User: The target is a polymerase beta nucleotidyltransferase domain-containing protein from Candidatus Paceibacterota.

Target sequence: MTDLNIITSDFKDSDVSFVGLFGSRASGVHTAGSDYDFLIEFEPDKKYTMLDLSNLKGRLEKRLGASVDLVTTNSIHPYMKKNILSNIQVLYDTRSRSSFS

Starting nanobody, numbered sequentially: EVQLQASGGGLVQPGGSLRLSCAASGISVRSALMSWYRQAPGKQREVVATIFPTGFTLYQDSVEGRFTISRDMAKNTVYLQMNSLKPEDTAVYFCNAKAATAGGREYWGQGTQVTVSS

This is the structural model for those sequences.
């Protein structure tokens, strides 16, 4: 469960270019039933719908066995800021493969 | 090996400005999550500002509007422009990098002292 590489293909298949983990799972104070909180960004030129987000959330929940919250950089609520700043772990970034050896 | 070298600290009067620099090697500032942290005497280290690989920036409430994090890809350097400095900004400032590769490793620079004297 702690090896999140298994969900990388789900993000790639949905044209997500950046994933960060925050919340209790990033800080290490979680339980097995704790939510996964992901900060994501889609590829800049990609269109997506609320159904696309809901489908991605559902696939991730099925794979991870826990609730998933998906937050985009455009939807960060002020109450999330401190946790994101303090705890975020970068899981996946398509730019890292192309820009640094 | 990854190295982060922070510089630009100093003594400044309240209301003044400083620019901190964090020169990186062994890791690209384009593809890492880059942050500035600070630690005041007797306090826990706290995050001040973060710039995401996408270019999105996020700031601690106490510095928002006064501090600006930025990066120069050609120099592989991250900056923290600190304006309207207050005595409460006095701290050692640290540069931090989080990479998506190599097991999600985290790297720290040595600190640079910022002192805002009243």
């Amino acid at each position: 469960m702690t090896d999140l590489n298994i969900i990388t293909s789900d993000f790639k298949d949905s044209d997500v270019s950046f994933v960060g983990l925050f919340g209790s799972r990033a800080s290490g104070v979680h339980t097995a039933g704790s939510d996964y909180d992901f900060l994501i960004e889609f590829e800049p030129d990609k269109k997506y719908t609320m159904l696309d987000l809901s489908n991605l959330k559902g696939r991730l929940e099925k794979r991870l066995g826990a609730s998933v919250d998906l937050v985009t950089t455009n939807s960060i609520h002020p109450y999330m800021k401190k946790n994101i700043l303090s705890n975020i772990q970068v899981l996946y970034d398509t730019r890292s493969r192309s820009s640094f050896s | 090996e990854v190295q982060l070298q922070a510089s630009g600290g100093g003594l400044v009067q309240p209301g003044g400005s400083l620019r901190l620099s964090c020169a990186a090697s062994g890791i690209s500032v384009r593809s890492a999550l880059m942050s500035w942290y600070r630690q005041a005497p007797g306090k826990q280290r706290e995050v001040v500002a973060t710039i995401f690989p996408t270019g999105f920036t996020l700031y601690q409430d106490s510095v928002e509007g006064r501090f600006t994090i930025s990066r120069d890809m050609a120099k592989n350097t991250v900056y923290l422009q600190m304006n309207s400095l207050k005595p409460e900004d006095t701290a050692v400032y640290f540069c931090n990098a989080k990479a998506a590769t190599a097991g999600g490793r985290e790297y720290w620079g040595q600190g640079t002292q910022v002192t805002v004297s009243s």

Reply: The structures and binding effects that follow, however plausible, are computed and not measured.

User: Which way does T54N/L58H shift affinity?

Reply: Sharply downward, by prediction. In CDR2, Thr54 hydrogen-bonds to target Glu41, and Leu58 lies against target Lys81, Ile84 and Leu85. The variant has no reliable pose. Polar histidine may suit that greasy patch poorly, but either change could be responsible.

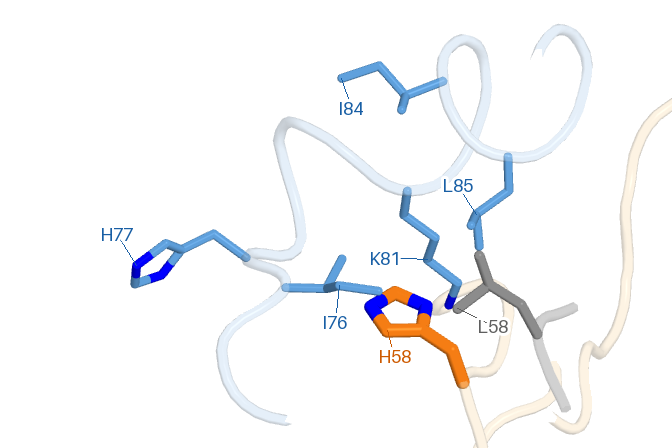
L58H near target Lys81, Ile84 and Leu85, with old side chains gray, new ones orange and target residues blue. The close-ups each come from a single predicted structure, whose polar contacts are dashed; the text counts only contacts that most of the models share.

User: Does S31N help or hurt?

Reply: Neither, in the model. This CDR1 position trades contact with target Ser96 for a hydrogen bond to the target's Arg95 backbone, while binder Ala100 loses target Val90. The start remains the incumbent.

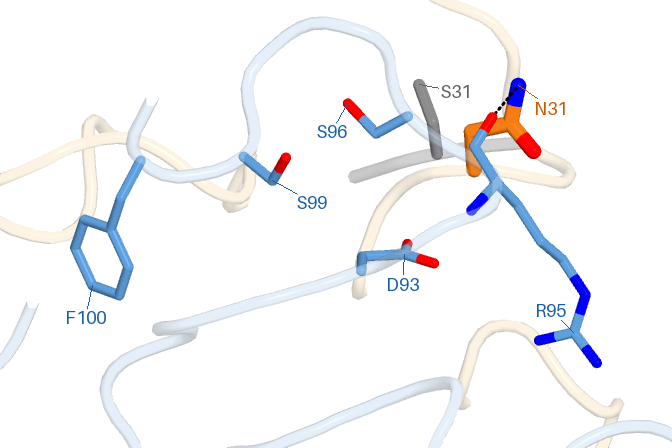
S31N near target Arg95 and Ser96.

User: So if I introduce A100G/A102G, does binding go down?

Reply: No, predicted binding rises, making this the incumbent. In CDR3, Ala100 rests against target Val90, Tyr92 and Asp93, whereas Gly100 makes a backbone hydrogen bond to Asp93. Position 102 has no steady contact either way. Added flexibility may let the loop settle closer.

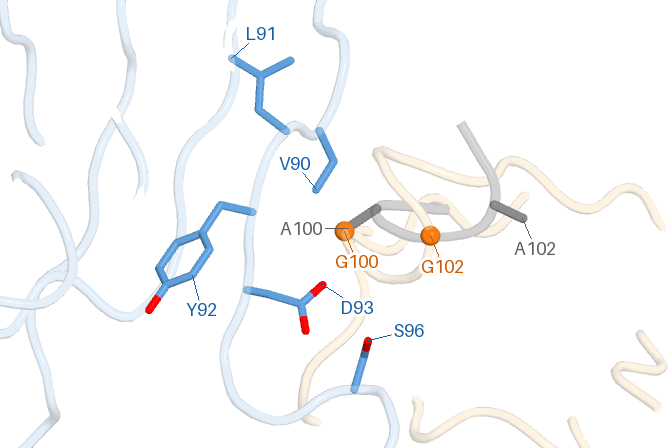
A100G/A102G near target Val90, Tyr92 and Asp93.

User: Should I prioritize A99R when choosing binders to make?

Reply: Yes, predicted binding improves, and it is carried forward. Ala99 only grazes target Val90 and Asp93. The long, positive arginine forms a salt bridge with Asp93, a likely source of the gain.

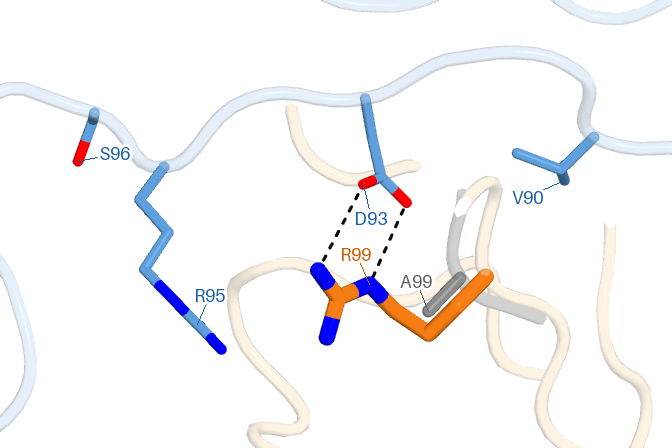
A99R near target Val90 and Asp93.

User: Predict how G104E shifts affinity.

Reply: In neither direction; it likely holds. Gly104 in CDR3 brushes target Val90, and glutamate only skims Val90 and Gln89. The incumbent stays.

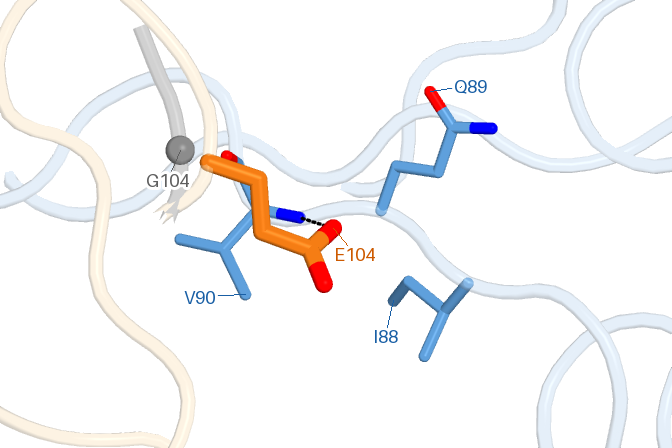
G104E near target Gln89 and Val90.

User: Does Y59K/R99H help or hurt?

Reply: It is predicted to hurt. Position 59 bonds to target Lys81 through its backbone with either side chain. His99 touches target Ser96 but gives up the Asp93 salt bridge, plausibly because it is shorter and mostly uncharged.

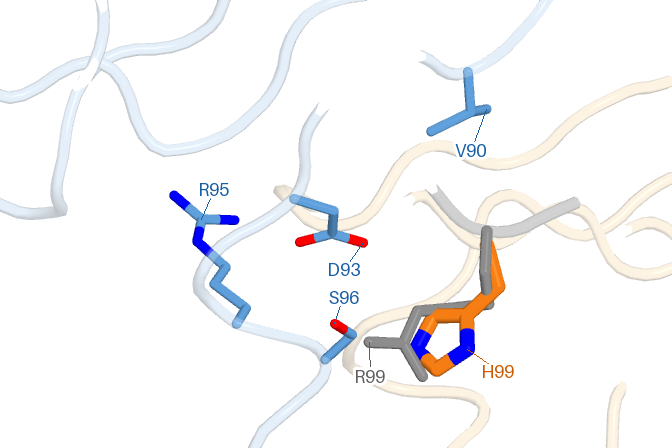
R99H near target Asp93 and Ser96.

User: If I introduce F52W/T54Y, does binding drop?

Reply: Yes, steeply, in the prediction. Phe52 in CDR2 nestles against target Phe18, Leu39 and Ile88, and Thr54 bonds to target Glu41. No dependable pose emerges with the two larger side chains, which may crowd this surface.

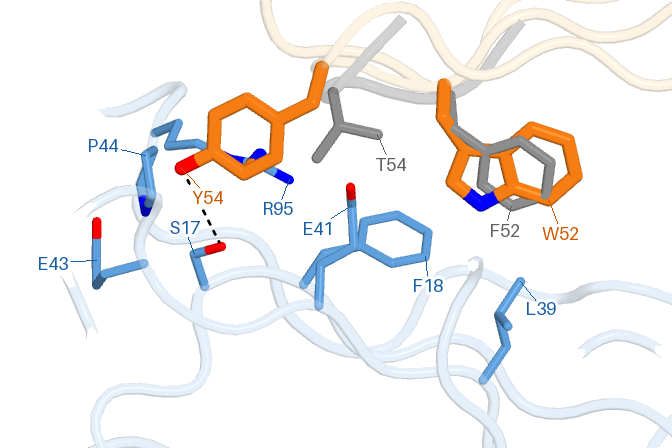
F52W/T54Y near target Phe18, Leu39 and Glu41.

User: Should I prioritize R99G/G100A?

Reply: No, computed binding falls a long way. Gly99 cannot form the salt bridge to target Asp93, and Ala100 swaps the backbone bond to that residue for contact with target Val90. Both earlier gains in contact are undone.

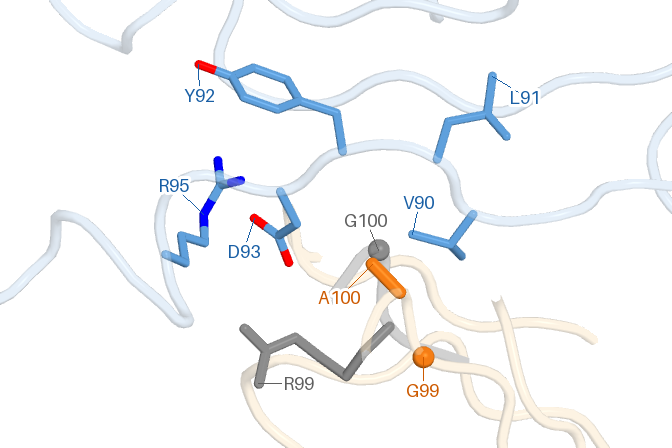
R99G/G100A near target Val90 and Asp93.

User: Which direction does R99K/G100V move affinity?

Reply: Far downward, the model suggests. Lys99 keeps the charge but finds no steady partner. Val100 touches target Val90, Tyr92 and Asp93, yet loses the backbone bond. A branched side chain may hold the loop out of position.

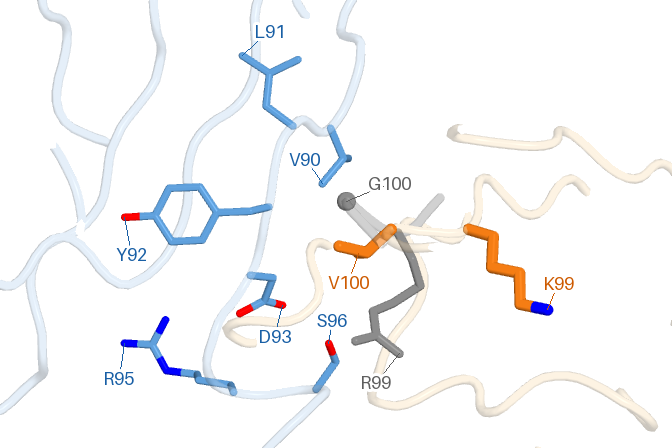
R99K/G100V near target Val90, Tyr92 and Asp93.

User: Does T50F/T54S help or hurt?

Reply: It helps in the prediction and becomes the incumbent. Thr50 in CDR2 hardly reaches target Leu85, while phenylalanine covers the hydrophobic Ile84, Leu85 and Ile88, displacing binder Leu33 and Phe52 from Ile88. Ser54 keeps the hydrogen bond to target Glu41 and adds another through its backbone. Either change could contribute.

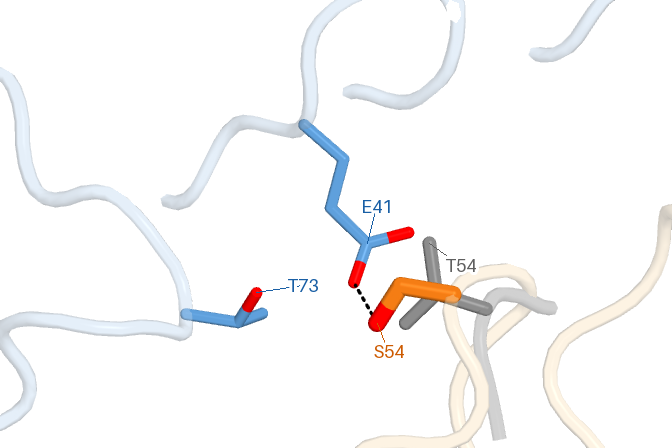
T54S near target Glu41 and Thr73.

User: So with S31N/T101P, does binding go down?

Reply: No, it is expected to hold steady. Ser31 now only grazes target Asp93 and Thr94, and Asn31 bonds to target Ser96. Pro101 in CDR3 brushes target Leu91, where threonine has no steady contact. Neither change is kept.

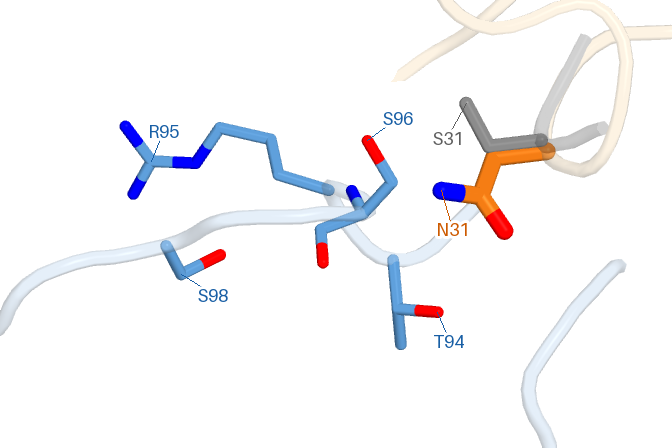
S31N near target Thr94 and Ser96.

User: Is S31N/G104E worth prioritizing?

Reply: Not particularly; predicted binding is about the same. Asn31 skims target Asp93 and Thr94 as serine does. Glu104 meets target Gln89 and bonds to the Val90 backbone, but these extra contacts bring no clear gain, so the incumbent stands.

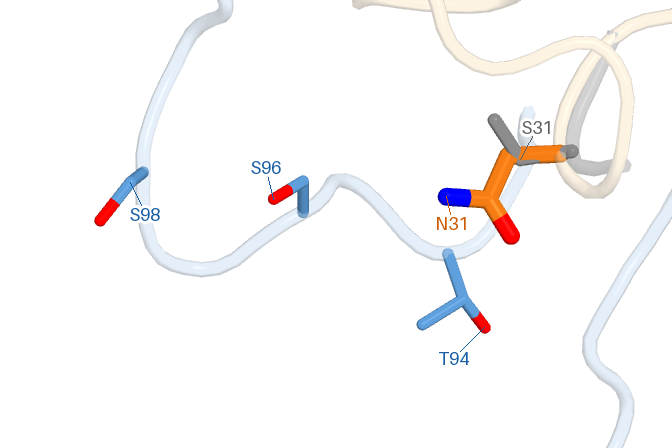
S31N near target Thr94 and Ser96.

User: Predict the effect of F52H/K98T on affinity.

Reply: A large drop is likely. Phe52 contacts target Phe18, Leu39 and Thr73, and Lys98 in CDR3 leans on target Val90. The variant cannot be placed with confidence. A smaller, polar ring may fit position 52 badly, though the two effects can't be separated.

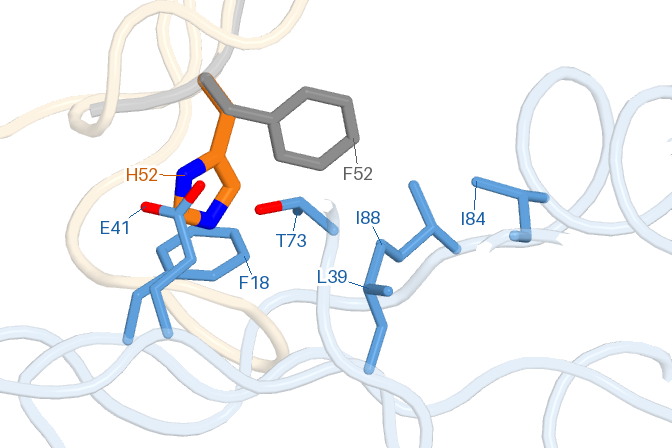
F52H laid onto the incumbent's pose, near target Phe18, Leu39 and Thr73.

User: Does T101P/G104E help or hurt?

Reply: It helps, by prediction, and both changes are kept. Previously making little or no contact, positions 101 and 104 now form backbone hydrogen bonds with target Arg95, as does Gly100. Pro101 also sits against target Leu91, and binder Arg105 bonds to the target's Val90 backbone as Lys98 leaves that residue. Each change appears in earlier neutral variants, so they may shape the loop jointly.

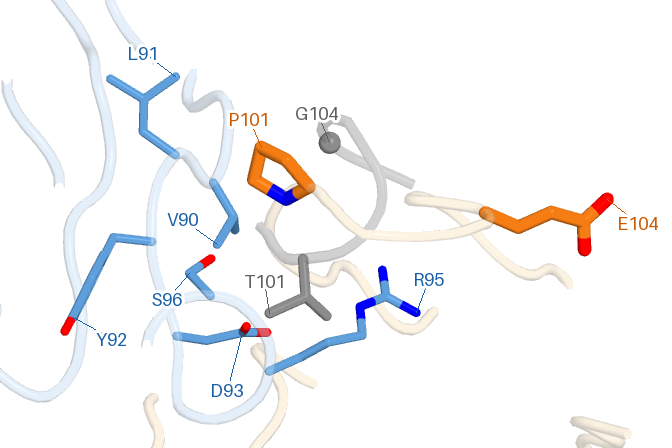
T101P/G104E near target Val90, Leu91 and Arg95.

User: If I introduce P53L/P101L, does binding go down?

Reply: Yes, modelled binding falls heavily. Leu53 keeps proline's contact with target Phe18, but Leu101 loses target Leu91 and Arg95 and merely brushes Ser96. Removing two prolines may also loosen CDR2 and CDR3.

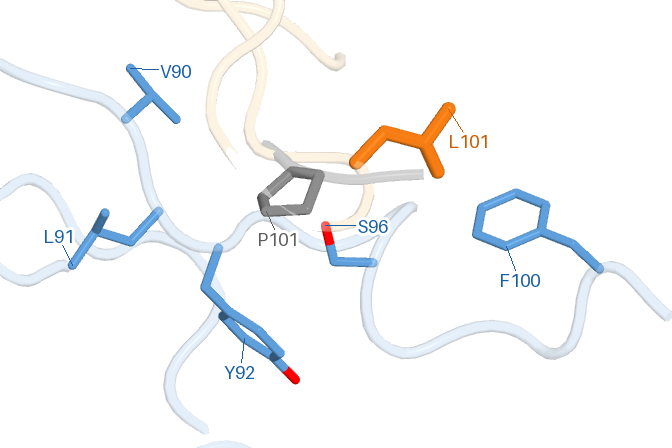
P101L near target Leu91 and Ser96.

User: Should I prioritize P53K/G100M?

Reply: No, predicted binding is far weaker, and the nanobody docks differently. Position 53 leaves target Phe18 for Ser67 and Asp69, with its new charge close to target Lys57. Met100 meets target Asp69 and Val71, abandoning glycine's bonds to Asp93 and Arg95. The original site may not accommodate these long side chains.

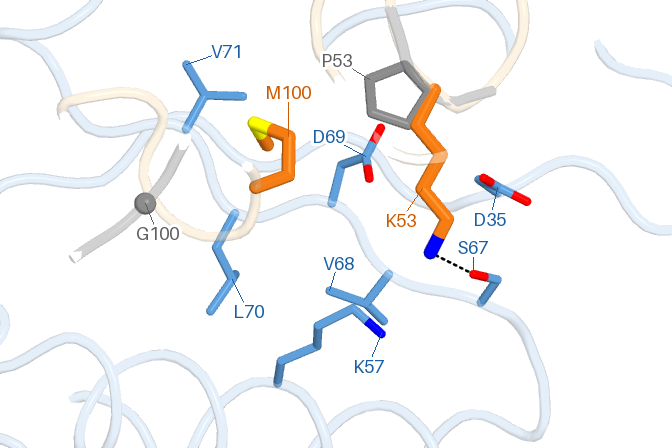
P53K/G100M near target Lys57, Ser67, Asp69 and Val71, with the old binder laid onto the new pose.

User: Which way does F56Y/L58I shift affinity?

Reply: Neither way, most likely. In CDR2, Tyr56 keeps phenylalanine's contacts with target Thr73 and Ile76 and adds Asn74. Ile58 keeps target Lys81, Ile84 and Leu85 but loses Ile76. Similar chemistry seems tolerated, and the incumbent stays.

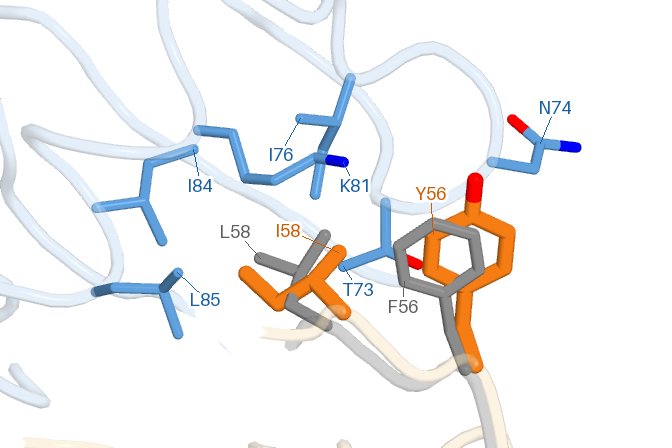
F56Y/L58I near target Thr73, Ile76, Ile84 and Leu85.

User: Does L33I/F56L help or hurt?

Reply: It hurts badly in the model. Ile33 in CDR1 retains target Phe18 and Val90 and adds Ile88, but Leu56 loses target Ile76. Binder Phe50, Phe52 and Glu104 each lose a contact too. The missing ring or the altered branching may unsettle the wider fit.

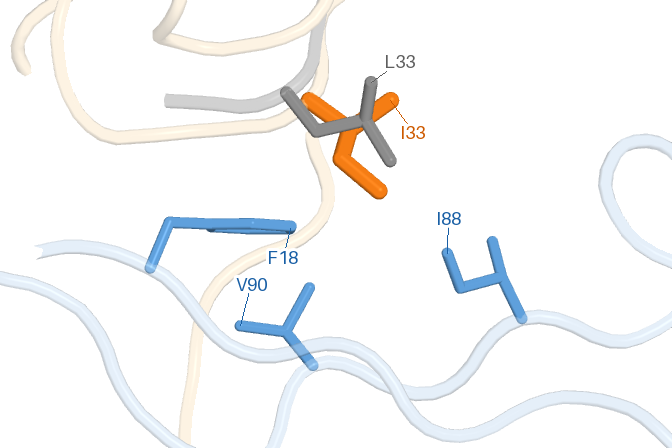
L33I near target Phe18, Ile88 and Val90.

User: So if I introduce L33N, does binding drop?

Reply: Yes, predicted binding falls sharply. Leu33 lies against target Phe18 and Val90, and asparagine yields no trustworthy pose. This lone change suggests that a polar amide cannot replace a hydrophobic side chain here.

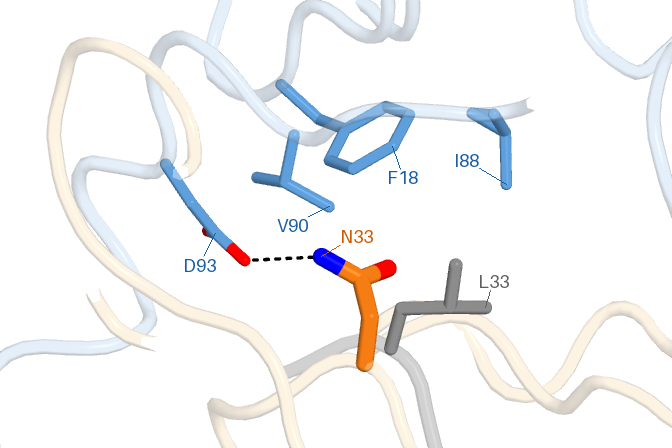
L33N near target Phe18 and Val90.

User: Which design comes out best, and what does this target want?

Reply: The best carries T50F/T54S/A99R/A100G/T101P/A102G/G104E. It is predicted to bind far better than the start, with a confidently modelled interface.

Its sequence: EVQLQASGGGLVQPGGSLRLSCAASGISVRSALMSWYRQAPGKQREVVAFIFPSGFTLYQDSVEGRFTISRDMAKNTVYLQMNSLKPEDTAVYFCNAKRGPGGEREYWGQGTQVTVSS

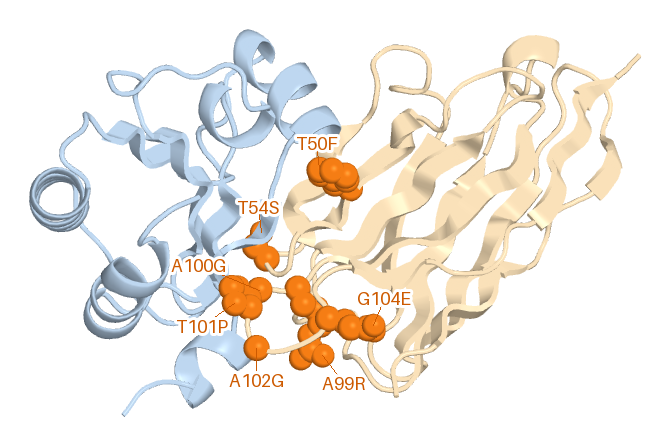
The whole final complex, with the target pale blue, the binder pale orange and side chains that differ from the start as orange spheres.

The predictions favor a hydrophobic center: binder Leu33, Phe50, Phe52 and Pro53 over target Phe18, Leu39, Ile84, Leu85, Ile88 and Val90. Beside it, they favor an aromatic ring at binder position 56 against target Thr73 and Ile76, and leucine or isoleucine at 58. At the rim, a small hydroxyl side chain at 54 suits target Glu41. Framework Asp61 and Glu64 pair with target Lys81, though neither is varied.

In CDR3, they favor Gly100, Pro101 and Glu104 forming backbone hydrogen bonds around target Asp93 and Arg95. Arginine is preferred at 99, although it ends up beside the like-charged target Arg95 without its Asp93 salt bridge, so its final role is uncertain. Asparagine at 31 offers no clear benefit.

The predictions argue against a polar residue at 33. Less certainly, since these changes come in pairs, they disfavor histidine at 52 or 58, added bulk at 52 and 54, leucine at 56, any side chain at 100, and replacing the prolines at 53 and 101.